The target is human adapter protein SH3BGRL.

Target sequence: VIRVYIASSSGSTAIKKKQQDVLGFLEANKIGFEEKDIAANEENRKWMRENVPENSRPATGYPLPPQIFNESQYRGDYDAFFEARENNAVYAFLGLTAPPGSKEAEVQAKQQA

Starting antibody Fv, numbered sequentially along each chain (H: heavy, L: light; target residues unprefixed): VH: EVQLVESGAEVKKPGSSVKVSCKASGGTFSNYAISWVRQAPGQGPEWMGWIIPILGIANYAPKFQGRVTITADDFAGTVYMELSSLRSEDTAMYYCARDEYWDYGMDVWGKGTTVTVSS VL: QSVLTQPPSVSAAPGQKVTISCSGSSSNIGNNYVSWYQQLPGTAPKLLIYDNNKRPSGIPDRFSGSKSGTSATLGITGLQTGDEANYYCGTWDSSLSAGVVFGGGTKLTVL

The predicted pose of the binder on its target:
Amino acid sequence: VIRVYIASSSGSTAIKKKQQDVLGFLEANKIGFEEKDIAANEENRKWMRENVPENSRPATGYPLPPQIFNESQYRGDYDAFFEARENNAVYAFLGLTAPPGSKEAEVQAKQQA
Amino acid sequence: EVQLVESGAEVKKPGSSVKVSCKASGGTFSNYAISWVRQAPGQGPEWMGWIIPILGIANYAPKFQGRVTITADDFAGTVYMELSSLRSEDTAMYYCARDEYWDYGMDVWGKGTTVTVSS
Amino acid sequence: QSVLTQPPSVSAAPGQKVTISCSGSSSNIGNNYVSWYQQLPGTAPKLLIYDNNKRPSGIPDRFSGSKSGTSATLGITGLQTGDEANYYCGTWDSSLSAGVVFGGGTKLTVL
Repeated sequence: VIRVYIASSSGSTAIKKKQQDVLGFLEANKIGFEEKDIAANEENRKWMRENVPENSRPATGYPLPPQIFNESQYRGDYDAFFEARENNAVYAFLGLTAPPGSKEAEVQAKQQA
Repeated sequence: EVQLVESGAEVKKPGSSVKVSCKASGGTFSNYAISWVRQAPGQGPEWMGWIIPILGIANYAPKFQGRVTITADDFAGTVYMELSSLRSEDTAMYYCARDEYWDYGMDVWGKGTTVTVSS
Repeated sequence: QSVLTQPPSVSAAPGQKVTISCSGSSSNIGNNYVSWYQQLPGTAPKLLIYDNNKRPSGIPDRFSGSKSGTSATLGITGLQTGDEANYYCGTWDSSLSAGVVFGGGTKLTVL
């Protein structure tokens, strides 16, 4: 199951927008997911801190939401999601199989040809 | 090279309020947590609460819940702590401290500012 | 009456080693990361150890931290007169009074 770490009470409009973009995409494509709120839940904050890979953390400070996992496997942040979406590679980014007939499945079939 | 600077020392009467500011030199508070910690003369540190400005959350130690408010102005790069209903026991050195990793390891401390509550 | 218990004082000669203990409970040290702070007279606290055993940049390796069960230990080797200070442990406490708690402090004297 896809797990998206978010801050439900973020004071940043940019973070709220990024979170909405990720969650909205998952809903629109009927991809099952769980939200993990780090604003109200210390255990979720601690887990996110411990499980974002060191080379995916900012030089200073804490990794900002949204942070995307498949089960416990780290997939990326918003910038990685956005880039994957621009390249029709979101299912691969999430560690999922693209639906037959999707733009992403078509692109991958052409690349393998 | 990041320094935290609290506002100047204050002398207050019992029952009043104090608002102390904390400003980062050479940077902003970005995605850091900022704690307020006080230390009465001859005593150890006492955590009052923190704010994570980018997340829009502030949490307070239960002892201060209802008396303390911590806020941030991201454009000014400033965090504020307001303590109300002051008593003589509130006389202390007040510090702001940065928690880079949000793990309650406060890696940069201000020099502190004294709040004295006397009649 | 600190939530975290530290010895009030320790002493040793220059060049020797000391350890400073910090005892708590499962709601604090047992399940949360421990930090250690040095406070020289007239100065703000300074972080020595975070995440139980990690040193911030600029802290010499003669300072070390460890944790076992509900107790944490700060080790200082090669004592110098400049190490004479108060030392505090700190951690998150997840009990009913959730928040950061500090030990009462240990005064280190270098004789």

All structures and binding outcomes here are predicted by computation rather than measured.

## Mutant 1: CDR-H3 and CDR-L1

H:Y104->S with L:S35->Y leaves predicted affinity about the same, so the starting design remains the template. H:Y104 hydrogen-bonds to E42, whereas the much shorter serine only grazes R49 and Y62. Neither residue at L:35 holds a contact. Elsewhere, new contacts with Y62 may offset lost packing on S12 and I38.

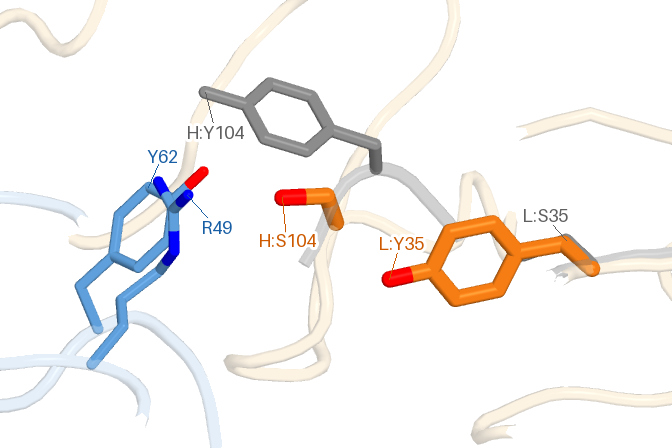
H:Y104->S and L:S35->Y with R49 and Y62, showing old side chains in gray, new ones in orange and target residues in blue. Dashes in these pictures mark polar contacts in a single prediction; the text counts only contacts that most of the models share.

## Mutant 2: CDR-H1 and CDR-H3

With H:G27->Y and H:Y104->S, predicted binding is weaker. H:G27 has no stable contact in the template, and the mutant cannot be placed reliably on the target, so contacts offer no explanation.

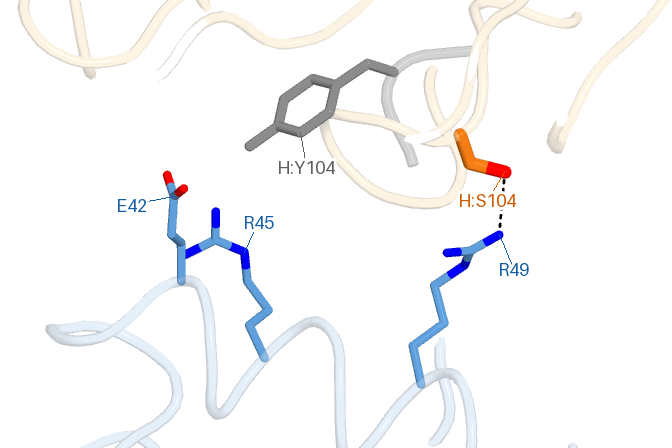
H:Y104->S with E42, R45 and R49.

## Mutant 3: Neighbors in CDR-H3

Pairing H:D103->E with H:Y104->S gives a predicted gain, and this becomes the template. The longer acid trades the aspartate's salt bridge to R49 for one to R45. At H:104, the hydrogen bond to E42 gives way to one with R49. The pair thus engages two arginines a helical turn apart, which plausibly explains the gain.

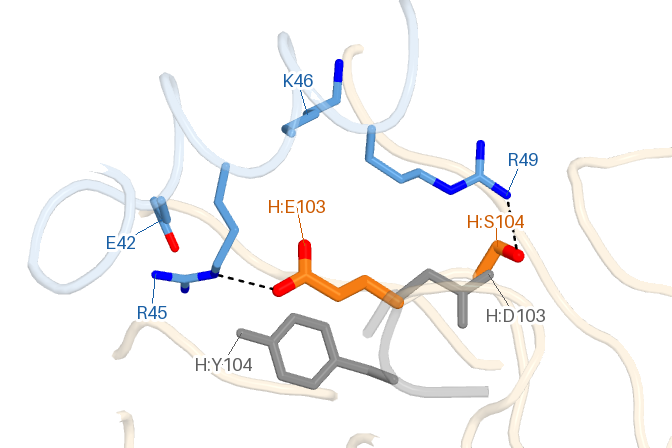
H:D103->E and H:Y104->S with E42, R45, K46 and R49.

## Mutant 4: CDR-H3 and CDR-L2

H:Y101->Q plus L:D51->F underperforms in silico. The glutamine hydrogen-bonds to Y62, where the tyrosine merely brushed R49. However, L:D51 formed a salt bridge with R49, and the uncharged phenylalanine finds no lasting partner. Losing that charge pair is the likelier cause, though the edits are not tested separately.

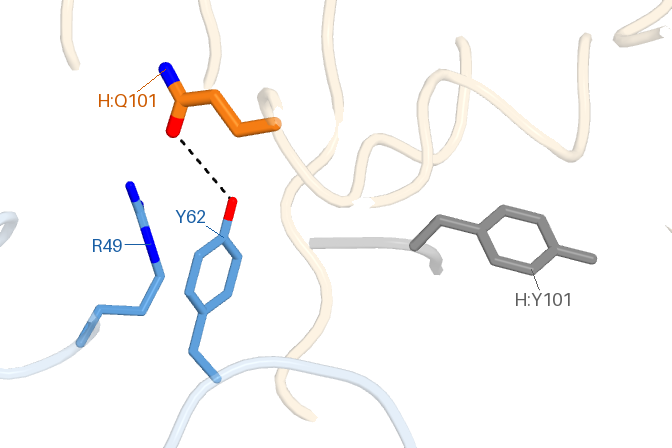
H:Y101->Q with R49 and Y62.

## Mutant 5: A stretch of CDR-H3

After H:E103->Y, H:S104->D and H:G105->A, predicted affinity falls slightly. The tyrosine gives up the R45 salt bridge and only skims R49 and R57. The new aspartate pairs with both R45 and R49, while H:105 stays off the interface. Moving the acid along one position may recover much of what is lost at H:103.

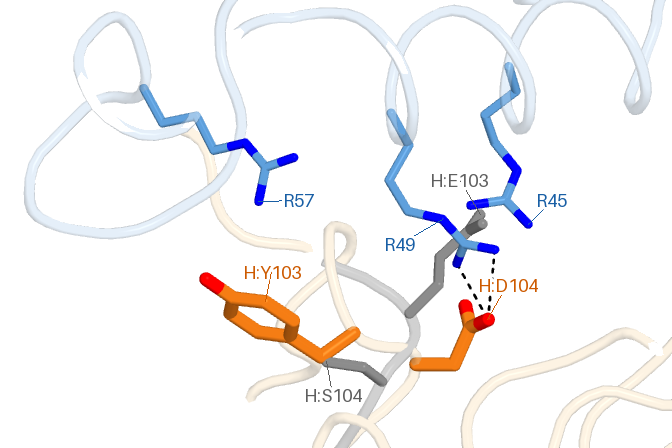
H:E103->Y and H:S104->D with R45, R49 and R57.

## Mutant 6: Charged side chains

H:E103->D with L:N31->K increases predicted affinity, and both edits join H:S104 in the template. The restored aspartate leaves R45 to lie against R49 and form a salt bridge. Nearby, H:Y101 gains packing on R49 and a hydrogen bond to R57. L:K31 keeps the backbone hydrogen bond to K46 that asparagine made. A better fit around R49 may be responsible, but neither edit can take sole credit.

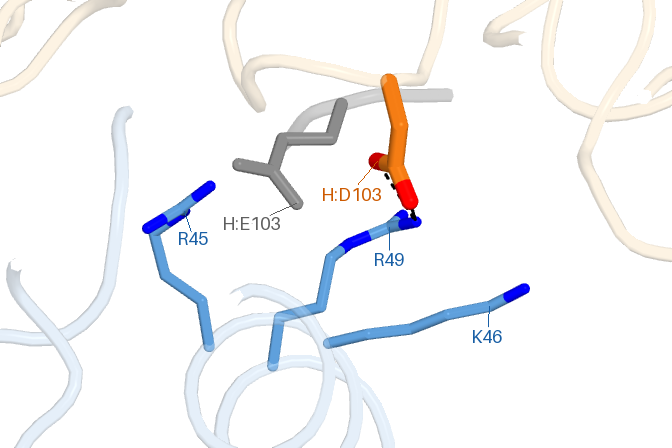
H:E103->D with R45, K46 and R49.

## Mutant 7: CDR-H1 and CDR-L3

H:Y32->Q and L:S94->K produce a large predicted loss. H:Y32 rests on the target loop at T60 and G61 and hydrogen-bonds to T60, while glutamine hardly engages that loop. L:S94 hydrogen-bonds to E42, but the lysine instead bonds to K46 through its backbone. The whole pose shifts, perhaps because two separate anchors are disturbed together.

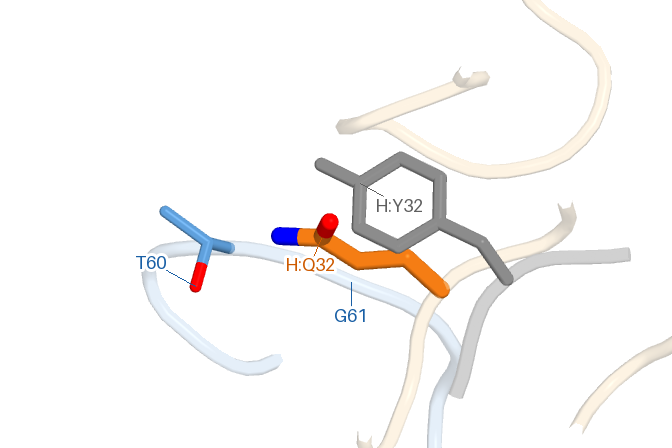
H:Y32->Q with T60 and G61.

## Mutant 8: Position H:35

With H:S35->H alone, predicted binding is probably weaker, and the template stands. Neither side chain contacts the target steadily, yet H:Y32 loses its hold on T60 and H:N31 loses its backbone-to-backbone bond with Y62. The bulkier histidine may displace CDR-H1 indirectly.

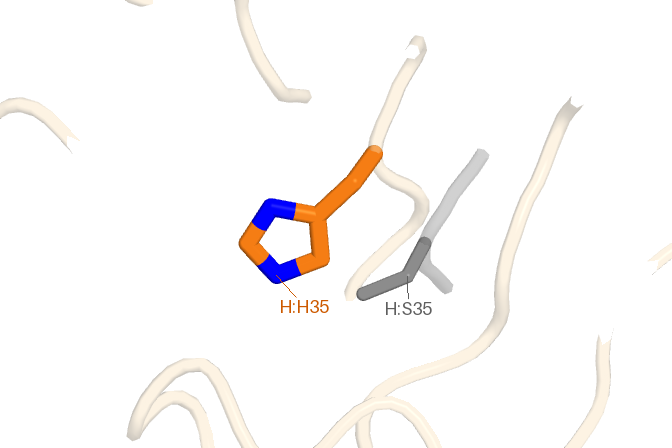
H:S35->H, with no target residue close enough to draw.

## Mutant 9: Position 31 in both chains

H:N31->R together with L:K31->N makes little difference to predicted affinity and is not kept. H:N31 hydrogen-bonds to the backbone of T60 and Y62 and lies against G61. Arginine retains a bond to Y62 and packs against P58 and L64 instead, apparently a fair exchange. At L:31, the backbone bond to K46 survives.

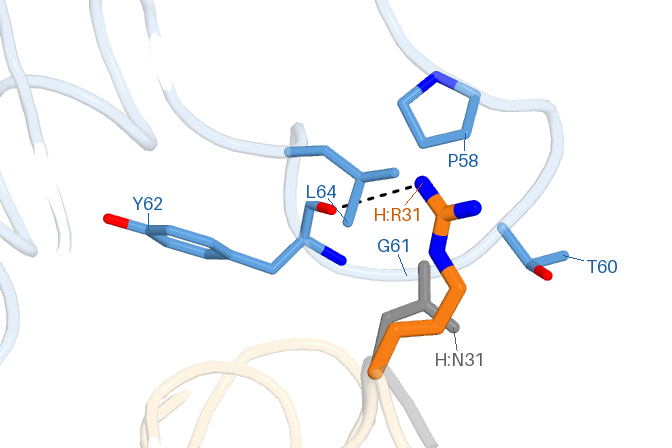
H:N31->R with P58, T60, G61, Y62 and L64.

## Mutant 10: Position H:52

The single edit H:I52->F outperforms the template in silico and is carried forward. Isoleucine makes no stable contact, whereas phenylalanine reaches Y62. The larger aromatic side chain probably helps by giving that tyrosine a surface to rest on. H:L55 also rearranges, leaving A7 and P65 and taking over from H:W50 against R45.

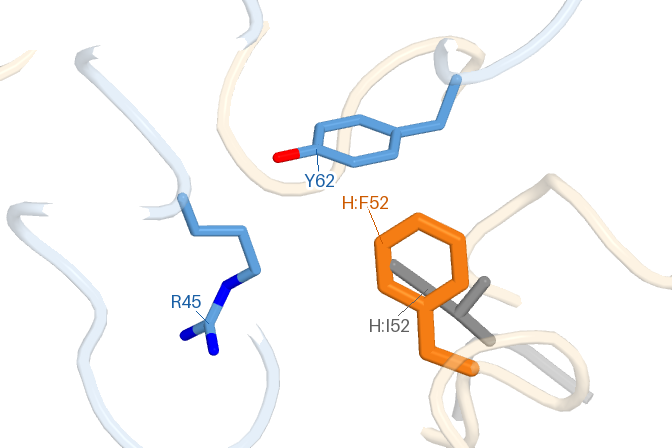
H:I52->F with R45 and Y62.

## Mutant 11: Three loops

Combining H:S35->H, H:N59->K and L:K31->N decreases predicted affinity slightly. Neither heavy-chain position engages the target before or after. In this template L:K31 forms a salt bridge with E43, which neutral asparagine cannot replace. H:N31 also loses contacts with G61 and Y62, echoing the CDR-H1 disturbance in mutant 8. Either effect could contribute.

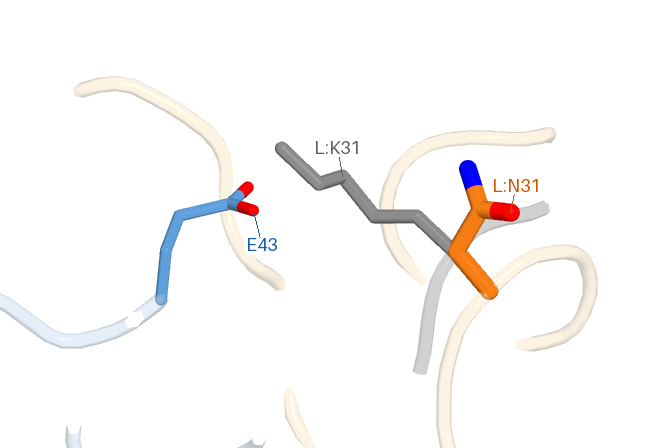
L:K31->N with E43.

## Mutant 12: CDR-H2, CDR-H3 and CDR-L1

With H:F52->I, H:D103->Y and L:K31->N, predicted binding is far weaker. The phenylalanine's packing on Y62 disappears, along with the salt bridges from H:103 to R49 and from L:31 to E43. H:Y103 lies against R45 and hydrogen-bonds to it, but this seems too little to repay the combined losses.

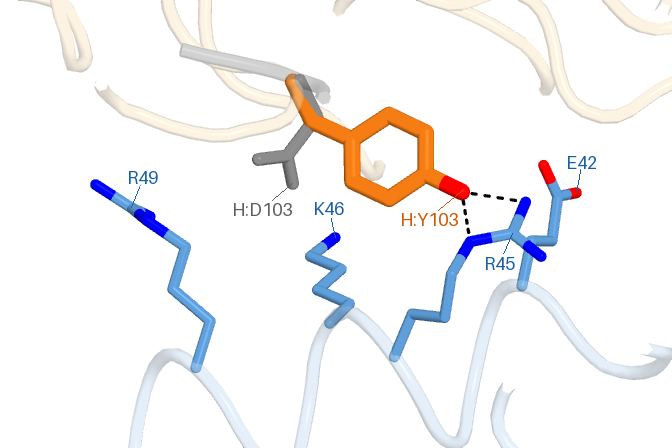
H:D103->Y with E42, R45, K46 and R49.

## Mutant 13: Neighbors in CDR-H1

H:G27->F and H:T28->P leave predicted affinity essentially level, and neither is adopted. The original residues have no stable contacts, the phenylalanine adds none, and the proline only grazes T60. Some hydrogen bonds from H:N31 and H:L55 are lost, possibly balanced by new packing of H:L55 on Y62 and H:W102 on R49.

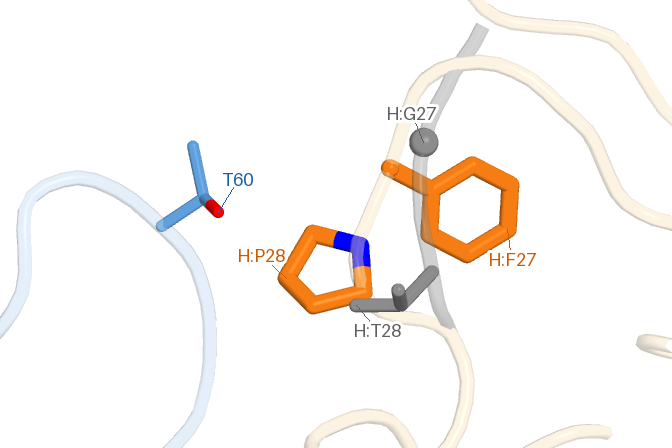
H:G27->F and H:T28->P with T60.

## Mutant 14: Positions H:27 and L:94

When H:G27->F is paired with L:S94->T, predicted affinity falls. The phenylalanine again finds no partner, and H:N31 again loses contacts with the target loop. Threonine lies against E42 without making serine's hydrogen bond, perhaps because its extra methyl group turns the hydroxyl away. That lost bond is a reasonable suspect, although the edit is not isolated.

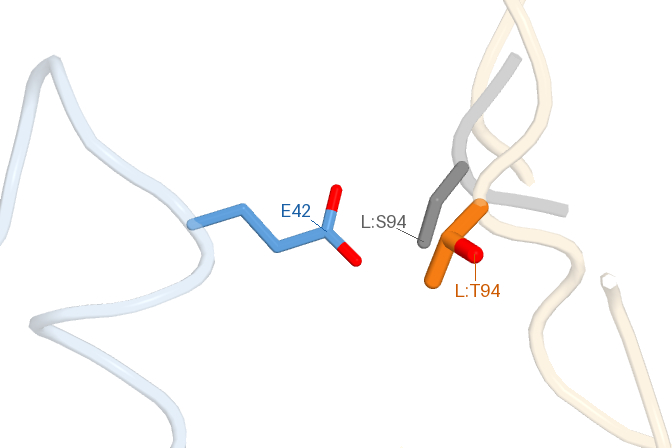
L:S94->T with E42.

## What the predictions favor

The best design is mutant 10, which differs from the start by H:I52->F, H:Y104->S and L:N31->K. Its predicted binding is far stronger than the starting design's, and its interface is modelled with moderate confidence.

Final design: VH: EVQLVESGAEVKKPGSSVKVSCKASGGTFSNYAISWVRQAPGQGPEWMGWIFPILGIANYAPKFQGRVTITADDFAGTVYMELSSLRSEDTAMYYCARDEYWDSGMDVWGKGTTVTVSS VL: QSVLTQPPSVSAAPGQKVTISCSGSSSNIGKNYVSWYQQLPGTAPKLLIYDNNKRPSGIPDRFSGSKSGTSATLGITGLQTGDEANYYCGTWDSSLSAGVVFGGGTKLTVL

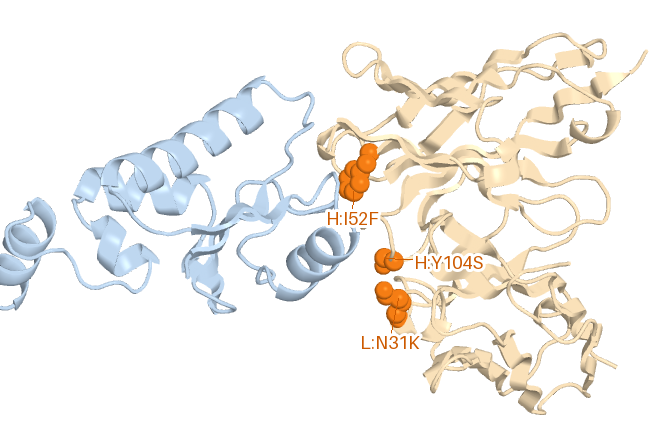
The final complex, with the target in pale blue, the binder in pale orange and side chains that differ from the start as orange spheres.

Along the target helix from E42 to E50, the predictions favor complementary charges and hydrogen bonds. Acids at H:103 and L:51 pair with R49, and a small hydroxyl side chain at L:94 bonds to E42. Lysine at L:31 reaches E43, though one mutant does about as well without it. Serine at H:104 is retained but shows a predicted benefit only in combination. H:Y101, H:W102, L:Y33 and L:W92 add aromatic packing, although the last three are never varied.

At the T60 to Y62 loop, the predictions favor aromatic rings at H:32 and H:52, plus a side chain at H:31 that can hydrogen-bond to the target backbone. H:F52 is the only predicted gain traced to a single edit. The unedited aliphatic residues H:I54, H:L55 and H:I57 cover I15, I38 and A39.

The changes to avoid, mostly inferred from combined edits, are aromatics in place of the acids facing R49, loss of the H:Y32 ring, and larger residues at L:94 or, probably, H:35. Aromatics at H:27 bring no predicted gain in any pairing tried.